A lone tryptophan, set in a loop among helices and strands, is the most distinctive residue of this site on the transcriptional regulator MraZ from Chloroflexota.

Target sequence: MLMVGNYVHNLDAKGRLTLPARFREPLASGVVITKGIGEYLDLYPIAAFEALSQRMREKVPWAERDLLRYFFAYAISDVPDRQGRILVPQMLREHAHLTLEGEVLIAGVQDHLEIWNPKLWTSRMDNITLAMLEEKIRQYSI

Starting nanobody: QVQLQESGGGLVQAGGSLRLSCAASGSRYIIVVMGWYRQAPGKQREFVAISIYSTTDYAGSVKGRFTISRDNAKNTVYLQMNSLEPEDTAVYYCNVLFLGTVYWGQGTQVTVSA

Modelled complex:
Amino acid sequence: MLMVGNYVHNLDAKGRLTLPARFREPLASGVVITKGIGEYLDLYPIAAFEALSQRMREKVPWAERDLLRYFFAYAISDVPDRQGRILVPQMLREHAHLTLEGEVLIAGVQDHLEIWNPKLWTSRMDNITLAMLEEKIRQYSI
Amino acid sequence: QVQLQESGGGLVQAGGSLRLSCAASGSRYIIVVMGWYRQAPGKQREFVAISIYSTTDYAGSVKGRFTISRDNAKNTVYLQMNSLEPEDTAVYYCNVLFLGTVYWGQGTQVTVSA
Repeated sequence: MLMVGNYVHNLDAKGRLTLPARFREPLASGVVITKGIGEYLDLYPIAAFEALSQRMREKVPWAERDLLRYFFAYAISDVPDRQGRILVPQMLREHAHLTLEGEVLIAGVQDHLEIWNPKLWTSRMDNITLAMLEEKIRQYSI
Repeated sequence: QVQLQESGGGLVQAGGSLRLSCAASGSRYIIVVMGWYRQAPGKQREFVAISIYSTTDYAGSVKGRFTISRDNAKNTVYLQMNSLEPEDTAVYYCNVLFLGTVYWGQGTQVTVSA
């Protein structure tokens, strides 16, 4: 399923995040949550995570195996509850600057979700200029 | 906070098999990265096998003879060791990598007699 669109939800007092209802089926058997490269989290359906993990194993040489361990160092896996909620551990909440009972922006990025502090999302998007977008569109012939 | 409990070591004759288990407790989450290392007397600890969810890899010296597997519901990782050789004699350690911390088991002795 193609994961697209932006959704604003709240963390509850315990740090649980309700996943968007349209993604409930592809996430029902489990998710993997990791740190993003920036100050956000990546959330994968199991199948997408396994595809990513397999590609990294195939491309990363044996001598650099510790890169794989480091890349996955903060990954956790969980199964959403009946209400489609997952508990985001404190260390991951701190990485993405997510606050208990605060708003969270959930962005679909084709094969997985990103979980953002909404202010950081807005700041990231405000730094993208029309000239940058036009250049990228031309570069990729879209 | 993650605690590891290893079992399954012992004495076995060359050509035999053993299955090691390592149960992780203290996490409500499924642990994504689990692995096995070993240390023979007088040698450095060396990599044996790793499981990143369903993706696995092995040291060349054990490939084809050892199989890592997991039971996610129990947060337990296994090492099936077949066609054991005396050179496989070592203390075997499981480890997990969880939320940036590496946890090690206490080790279980595997002794393979000629």

All structures and binding outcomes here are computer predictions, with nothing measured. Each round alters the current lead, the best design so far. Substitutions are always in the nanobody, whose binding loops are CDR1, CDR2 and CDR3.

## Round 1

Problem: What do Y29S in CDR1 and G100S in CDR3 do to the starting design?

Solution: The variant comes out far behind in the prediction, with no reliable pose. Binder Tyr29 normally lies against target Ile76, Asp78 and Pro89, while binder Gly100 forms a backbone hydrogen bond with target Ala73. Either substitution could be responsible.

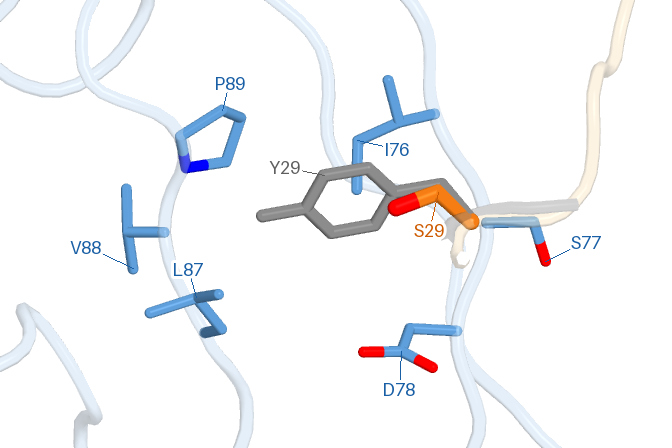
Y29S laid onto the earlier pose, with the old side chain gray, the new one orange, and target residues including Ile76 and Pro89 blue. Each close-up shows one of several predicted models, with close polar atoms joined by dashes; the description keeps to bonds found in a majority of the models.

## Round 2

Problem: How does T56I in CDR2 fare with G100D?

Solution: The pair falls far behind and cannot be placed with confidence. Both original residues bond through their backbones, to target Arg57 and Ala73 respectively. Binder position 100 may have little room for a side chain, but neither round isolates it.

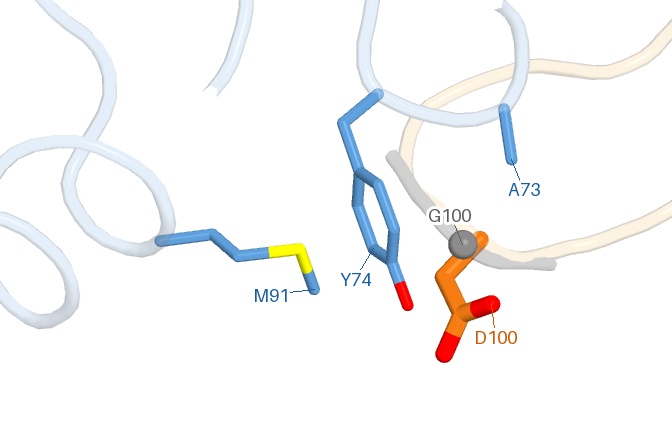
G100D near target Ala73, Tyr74 and Met91.

## Round 3

Problem: What follows from Y29W alone?

Solution: It comes out ahead in the prediction and becomes the current lead. Tryptophan keeps tyrosine's contacts, including the hydrogen bond to the backbone of target Leu87, and now also rests against that leucine. The broader ring probably covers this largely nonpolar patch more fully.

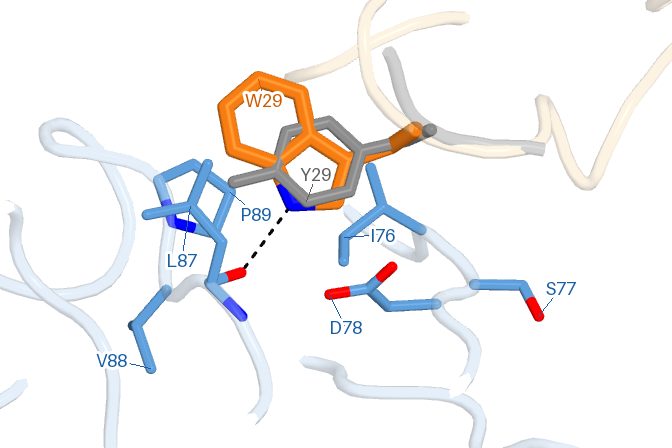
Y29W among target Ile76, Asp78, Leu87 and Pro89.

## Round 4

Problem: Do V32I in CDR1 and L97V in CDR3 help or hurt?

Solution: Together they come out behind. Binder Ile32 additionally reaches the target's Val32 and Ser77, but the shortened residue 97 loses target Arg69. Binder Phe47, Ile52 and Tyr53 also shed contacts, suggesting that the interface shifts.

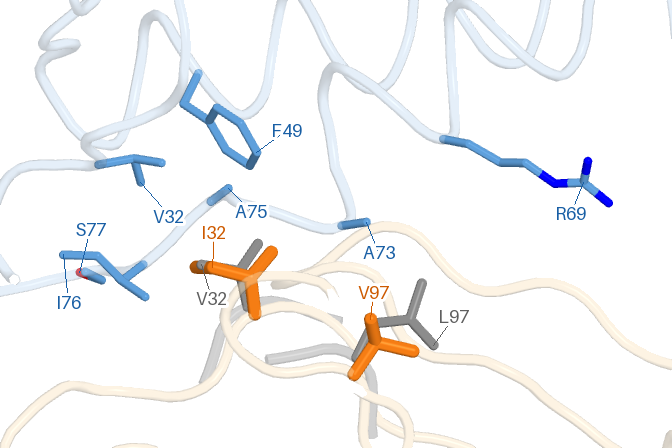
V32I and L97V with target Phe49, Arg69, Ala73 and Ser77.

## Round 5

Problem: How does I52W in CDR2 compare with the current lead?

Solution: The prediction puts it behind. Binder Ile52 nestles among target Phe49, Leu68 and Phe72, whereas tryptophan meets only the last, and binder Thr55 loses its bond to target Ser53. The ring seems too bulky for this hydrophobic cluster.

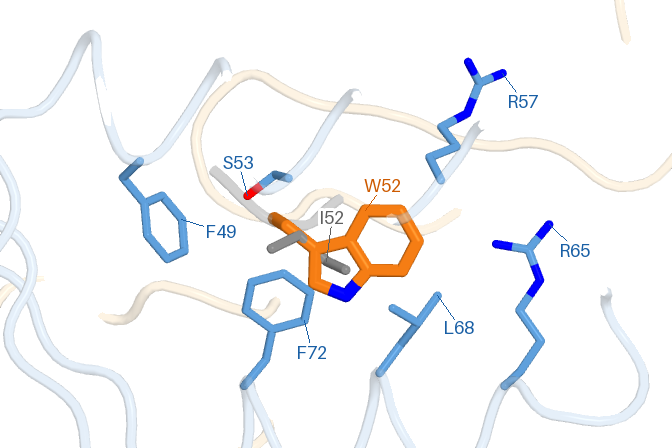
I52W beside target Phe49, Leu68 and Phe72.

## Round 6

Problem: What is the effect of T55Y in CDR2?

Solution: This variant trails the current lead. Binder Thr55 hydrogen-bonds to target Ser53 and leans on target Arg57; tyrosine retains only the arginine contact. The salt bridge from binder Asp57 to target Arg65 also goes, perhaps because the ring displaces the loop.

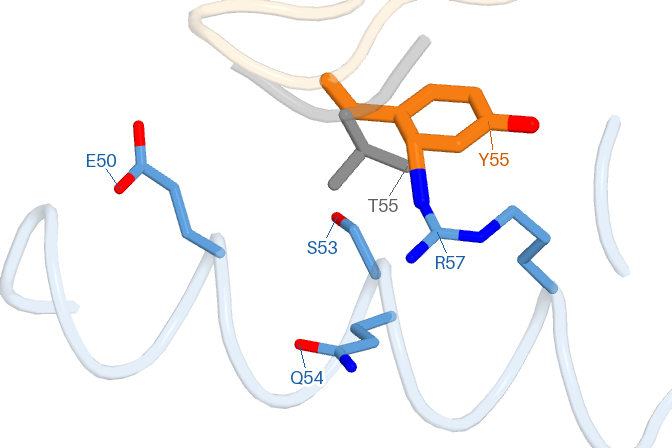
T55Y facing target Ser53 and Arg57.

## Round 7

Problem: Where do Y53R in CDR2 and L97S leave the design?

Solution: They leave it far behind, without a dependable pose. Binder Tyr53 ordinarily contacts target Ile46, Phe49 and Ser77, and binder Leu97 contacts target Arg69 and Ala73. Polar replacements plausibly spoil this packing, though their effects cannot be separated.

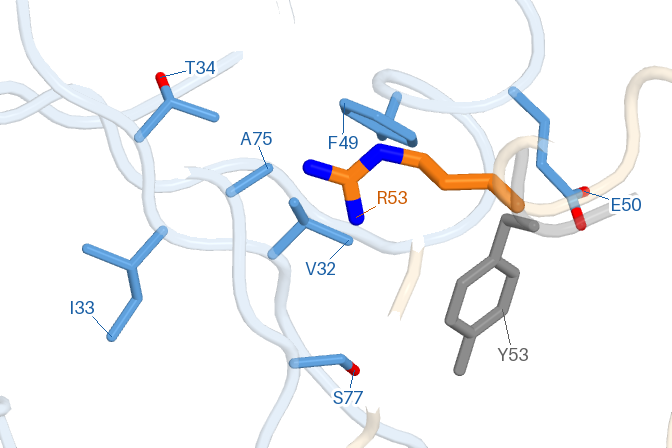
Y53R laid onto the earlier pose, near target Phe49, Glu50 and Ser77.

## Round 8

Problem: What happens when I30V in CDR1 accompanies Y53S?

Solution: The result lands far behind in the prediction. Binder Val30 preserves the backbone pairing with target Ser77. Binder Ser53 still touches target Phe49 and bonds to target Glu50, but loses target Ile46 and Ser77. The missing ring is the likelier cause, although it is not tested alone.

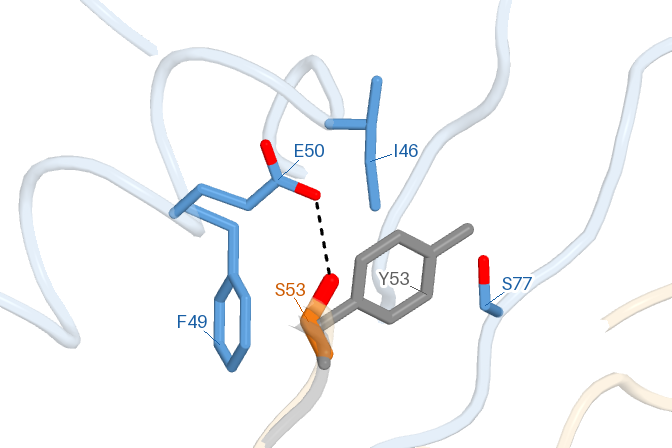
Y53S with target Ile46, Phe49, Glu50 and Ser77.

## Round 9

Problem: How do V32T and T56A perform together?

Solution: They finish far behind, and no convincing pose emerges. Threonine would bring a hydroxyl to where binder Val32 meets the nonpolar target residues Phe49, Ala75 and Ile76. Burying it may be costly, but T56A could also disturb the backbone bond to target Arg57.

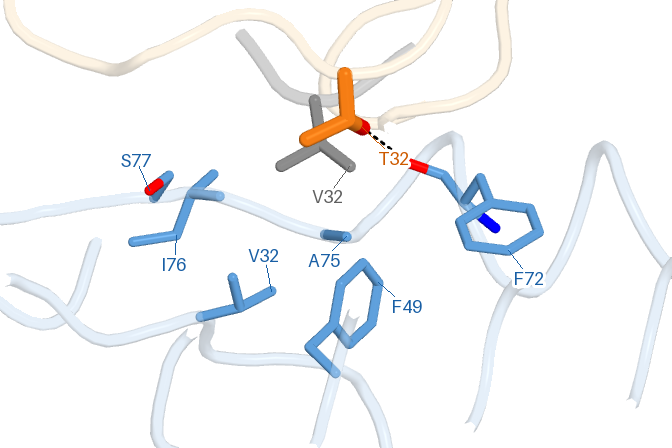
V32T near target Phe49, Ala75 and Ile76.

## Round 10

Problem: What does the smaller side chain of I52A do?

Solution: It comes out behind. Alanine keeps target Phe72 but loses target Phe49 and Leu68, and contacts elsewhere slip too. Since tryptophan also trails, this position appears to need a medium-sized hydrophobic group.

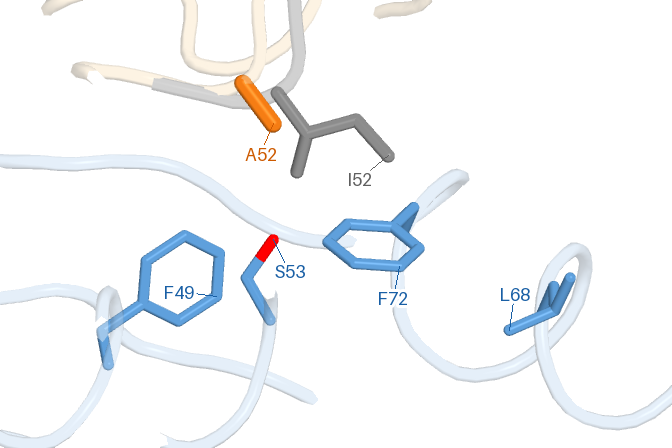
I52A beside target Phe49, Leu68 and Phe72.

## Round 11

Problem: What comes of adding charges through I30E in CDR1 and Y58K in CDR2?

Solution: The design drops far behind, its placement uncertain. Binder Ile30 normally lies along target Ser77, while binder Tyr58 only grazes target Trp62. A charge at the closer contact may be the greater burden, but neither substitution is isolated.

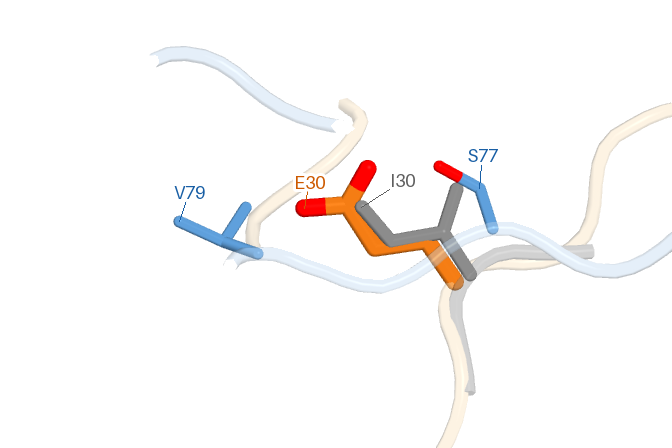
I30E near target Ser77 and Val79.

## Round 12

Problem: How does T55K change the prediction?

Solution: Lysine puts the design behind. It lies against target Glu50 without forming a salt bridge, and gives up threonine's contacts with target Ser53 and Arg57. As with tyrosine, a longer side chain seems a poor substitute for a short hydrogen-bonding one.

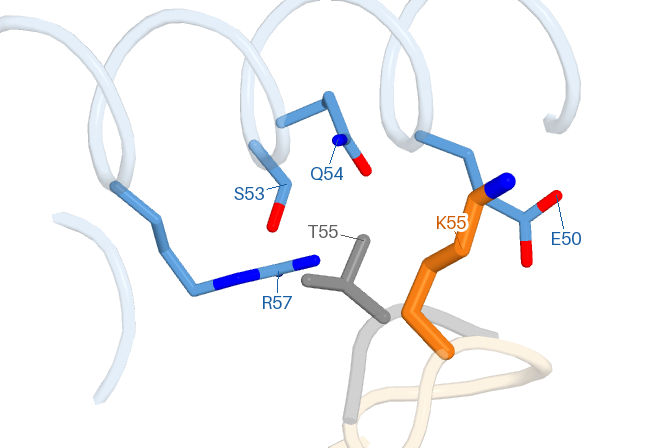
T55K facing target Glu50, Ser53 and Arg57.

## Round 13

Problem: Do S54F and A59P, both in CDR2, help or hurt?

Solution: The pair comes out ahead in the prediction, joining Y29W in the current lead. Binder Pro59 settles against target Trp62, which alanine only brushed. Binder Phe54 bonds to target Glu50 through its backbone, and binder Thr55 gains hydrogen bonds to that glutamate. The loop may be better seated, though neither substitution can take sole credit.

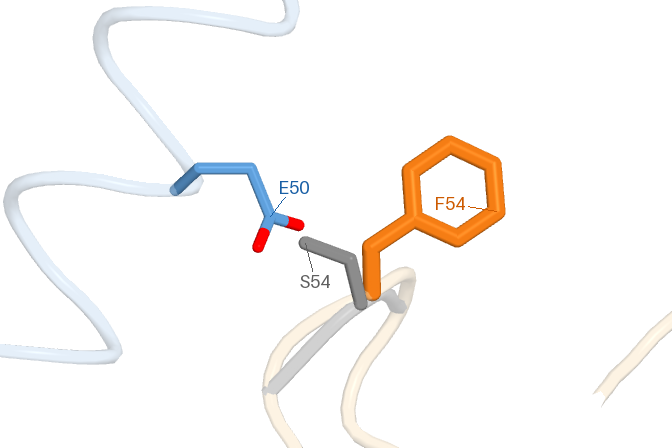
S54F beside target Glu50.

## Round 14

Problem: Where do R28S in CDR1 and T55V place the design?

Solution: It falls behind the current lead. Serine forfeits the salt bridge from binder Arg28 to target Asp78. Valine resembles threonine in shape but lacks its hydroxyl, and the hydrogen bonds to target Glu50 and Ser53 vanish. Either loss could matter.

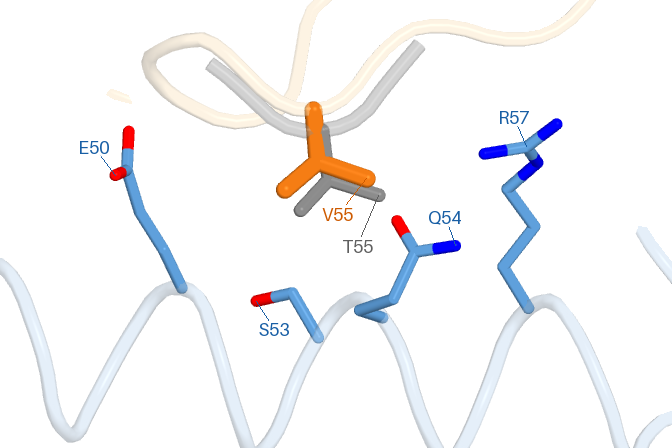
T55V with target Glu50, Ser53, Gln54 and Arg57.

## Round 15

Problem: What results from D57Q in CDR2?

Solution: The prediction places it behind. Glutamine stays against target Arg57 and reaches target Trp62, but being neutral it cannot keep the salt bridge with target Arg65. The charge pair is apparently worth more than the added packing.

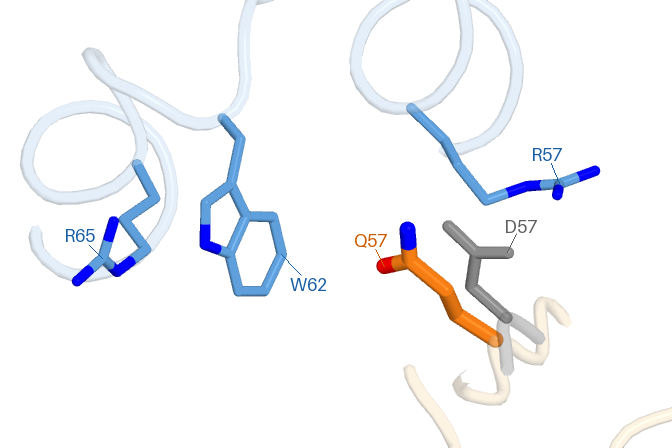
D57Q among target Arg57, Trp62 and Arg65.

## Round 16

Problem: How does W29M fare alongside I52D?

Solution: The combination comes out far behind, with no trustworthy pose. Methionine removes the ring covering target Ile76, Leu87 and Pro89, while aspartate would put a charge among target Phe49, Leu68 and Phe72. Both are plausible causes.

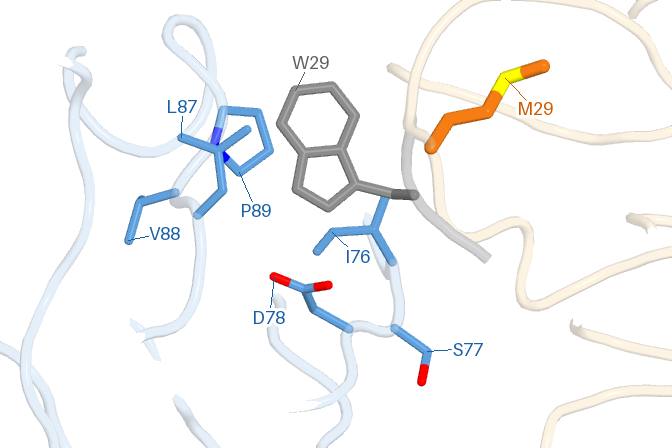
W29M laid onto the earlier pose, near target Ile76, Leu87 and Pro89.

## Round 17

Problem: What does R28G do by itself?

Solution: Glycine leaves the design behind in the prediction. It makes no lasting contact, whereas binder Arg28 pairs with target Asp78 and rests on target Leu87. This suggests that the arginine contributes in its own right.

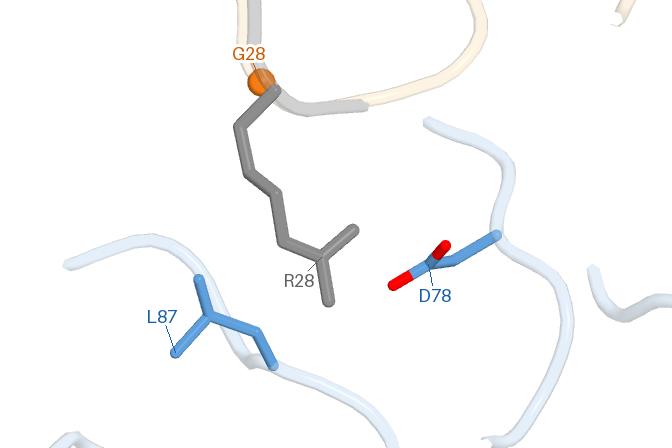
R28G beside target Asp78 and Leu87.

## Round 18

Problem: How does I50V in CDR2 compare?

Solution: It comes out about level, and the current lead stays. Both side chains touch target Arg69, so the extra carbon seems to matter little, even though binder Thr55 loses contact with target Gln54.

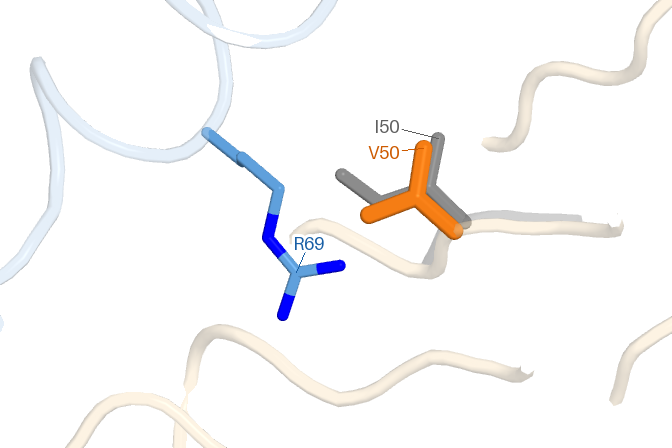
I50V next to target Arg69.

## The resulting design

The best design overall carries Y29W, S54F and A59P. It comes out ahead of the start in predicted binding, with a confidently modelled interface.

Final sequence: QVQLQESGGGLVQAGGSLRLSCAASGSRWIIVVMGWYRQAPGKQREFVAISIYFTTDYPGSVKGRFTISRDNAKNTVYLQMNSLEPEDTAVYYCNVLFLGTVYWGQGTQVTVSA

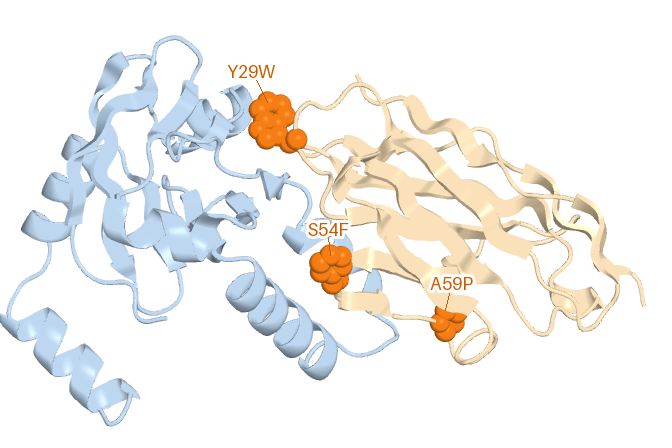
The whole final complex, with the target pale blue, the binder pale orange, and the side chains changed by Y29W, S54F and A59P as orange spheres.

## What this target wants

In the binder's CDR1, the predictions favor a large aromatic at 29, with tryptophan ahead of tyrosine, and arginine at 28 opposite target Asp78. In CDR2, they favor a medium hydrophobic residue at 52, a small hydrogen-bonding threonine at 55, and a negative charge at 57 opposite target Arg65. Binder Phe54 and Pro59 are favored as a pair, while position 50 accepts isoleucine or valine.

On the weaker evidence of paired substitutions, the predictions also favor keeping binder Val32, Tyr53 and Leu97 for packing, and binder Ile30, Thr56 and Gly100, whose backbones bond to the target. They disfavor removing either salt bridge, greatly enlarging or shrinking residue 52, lengthening residue 55 and, more tentatively, placing polar or charged groups against the target's nonpolar patches.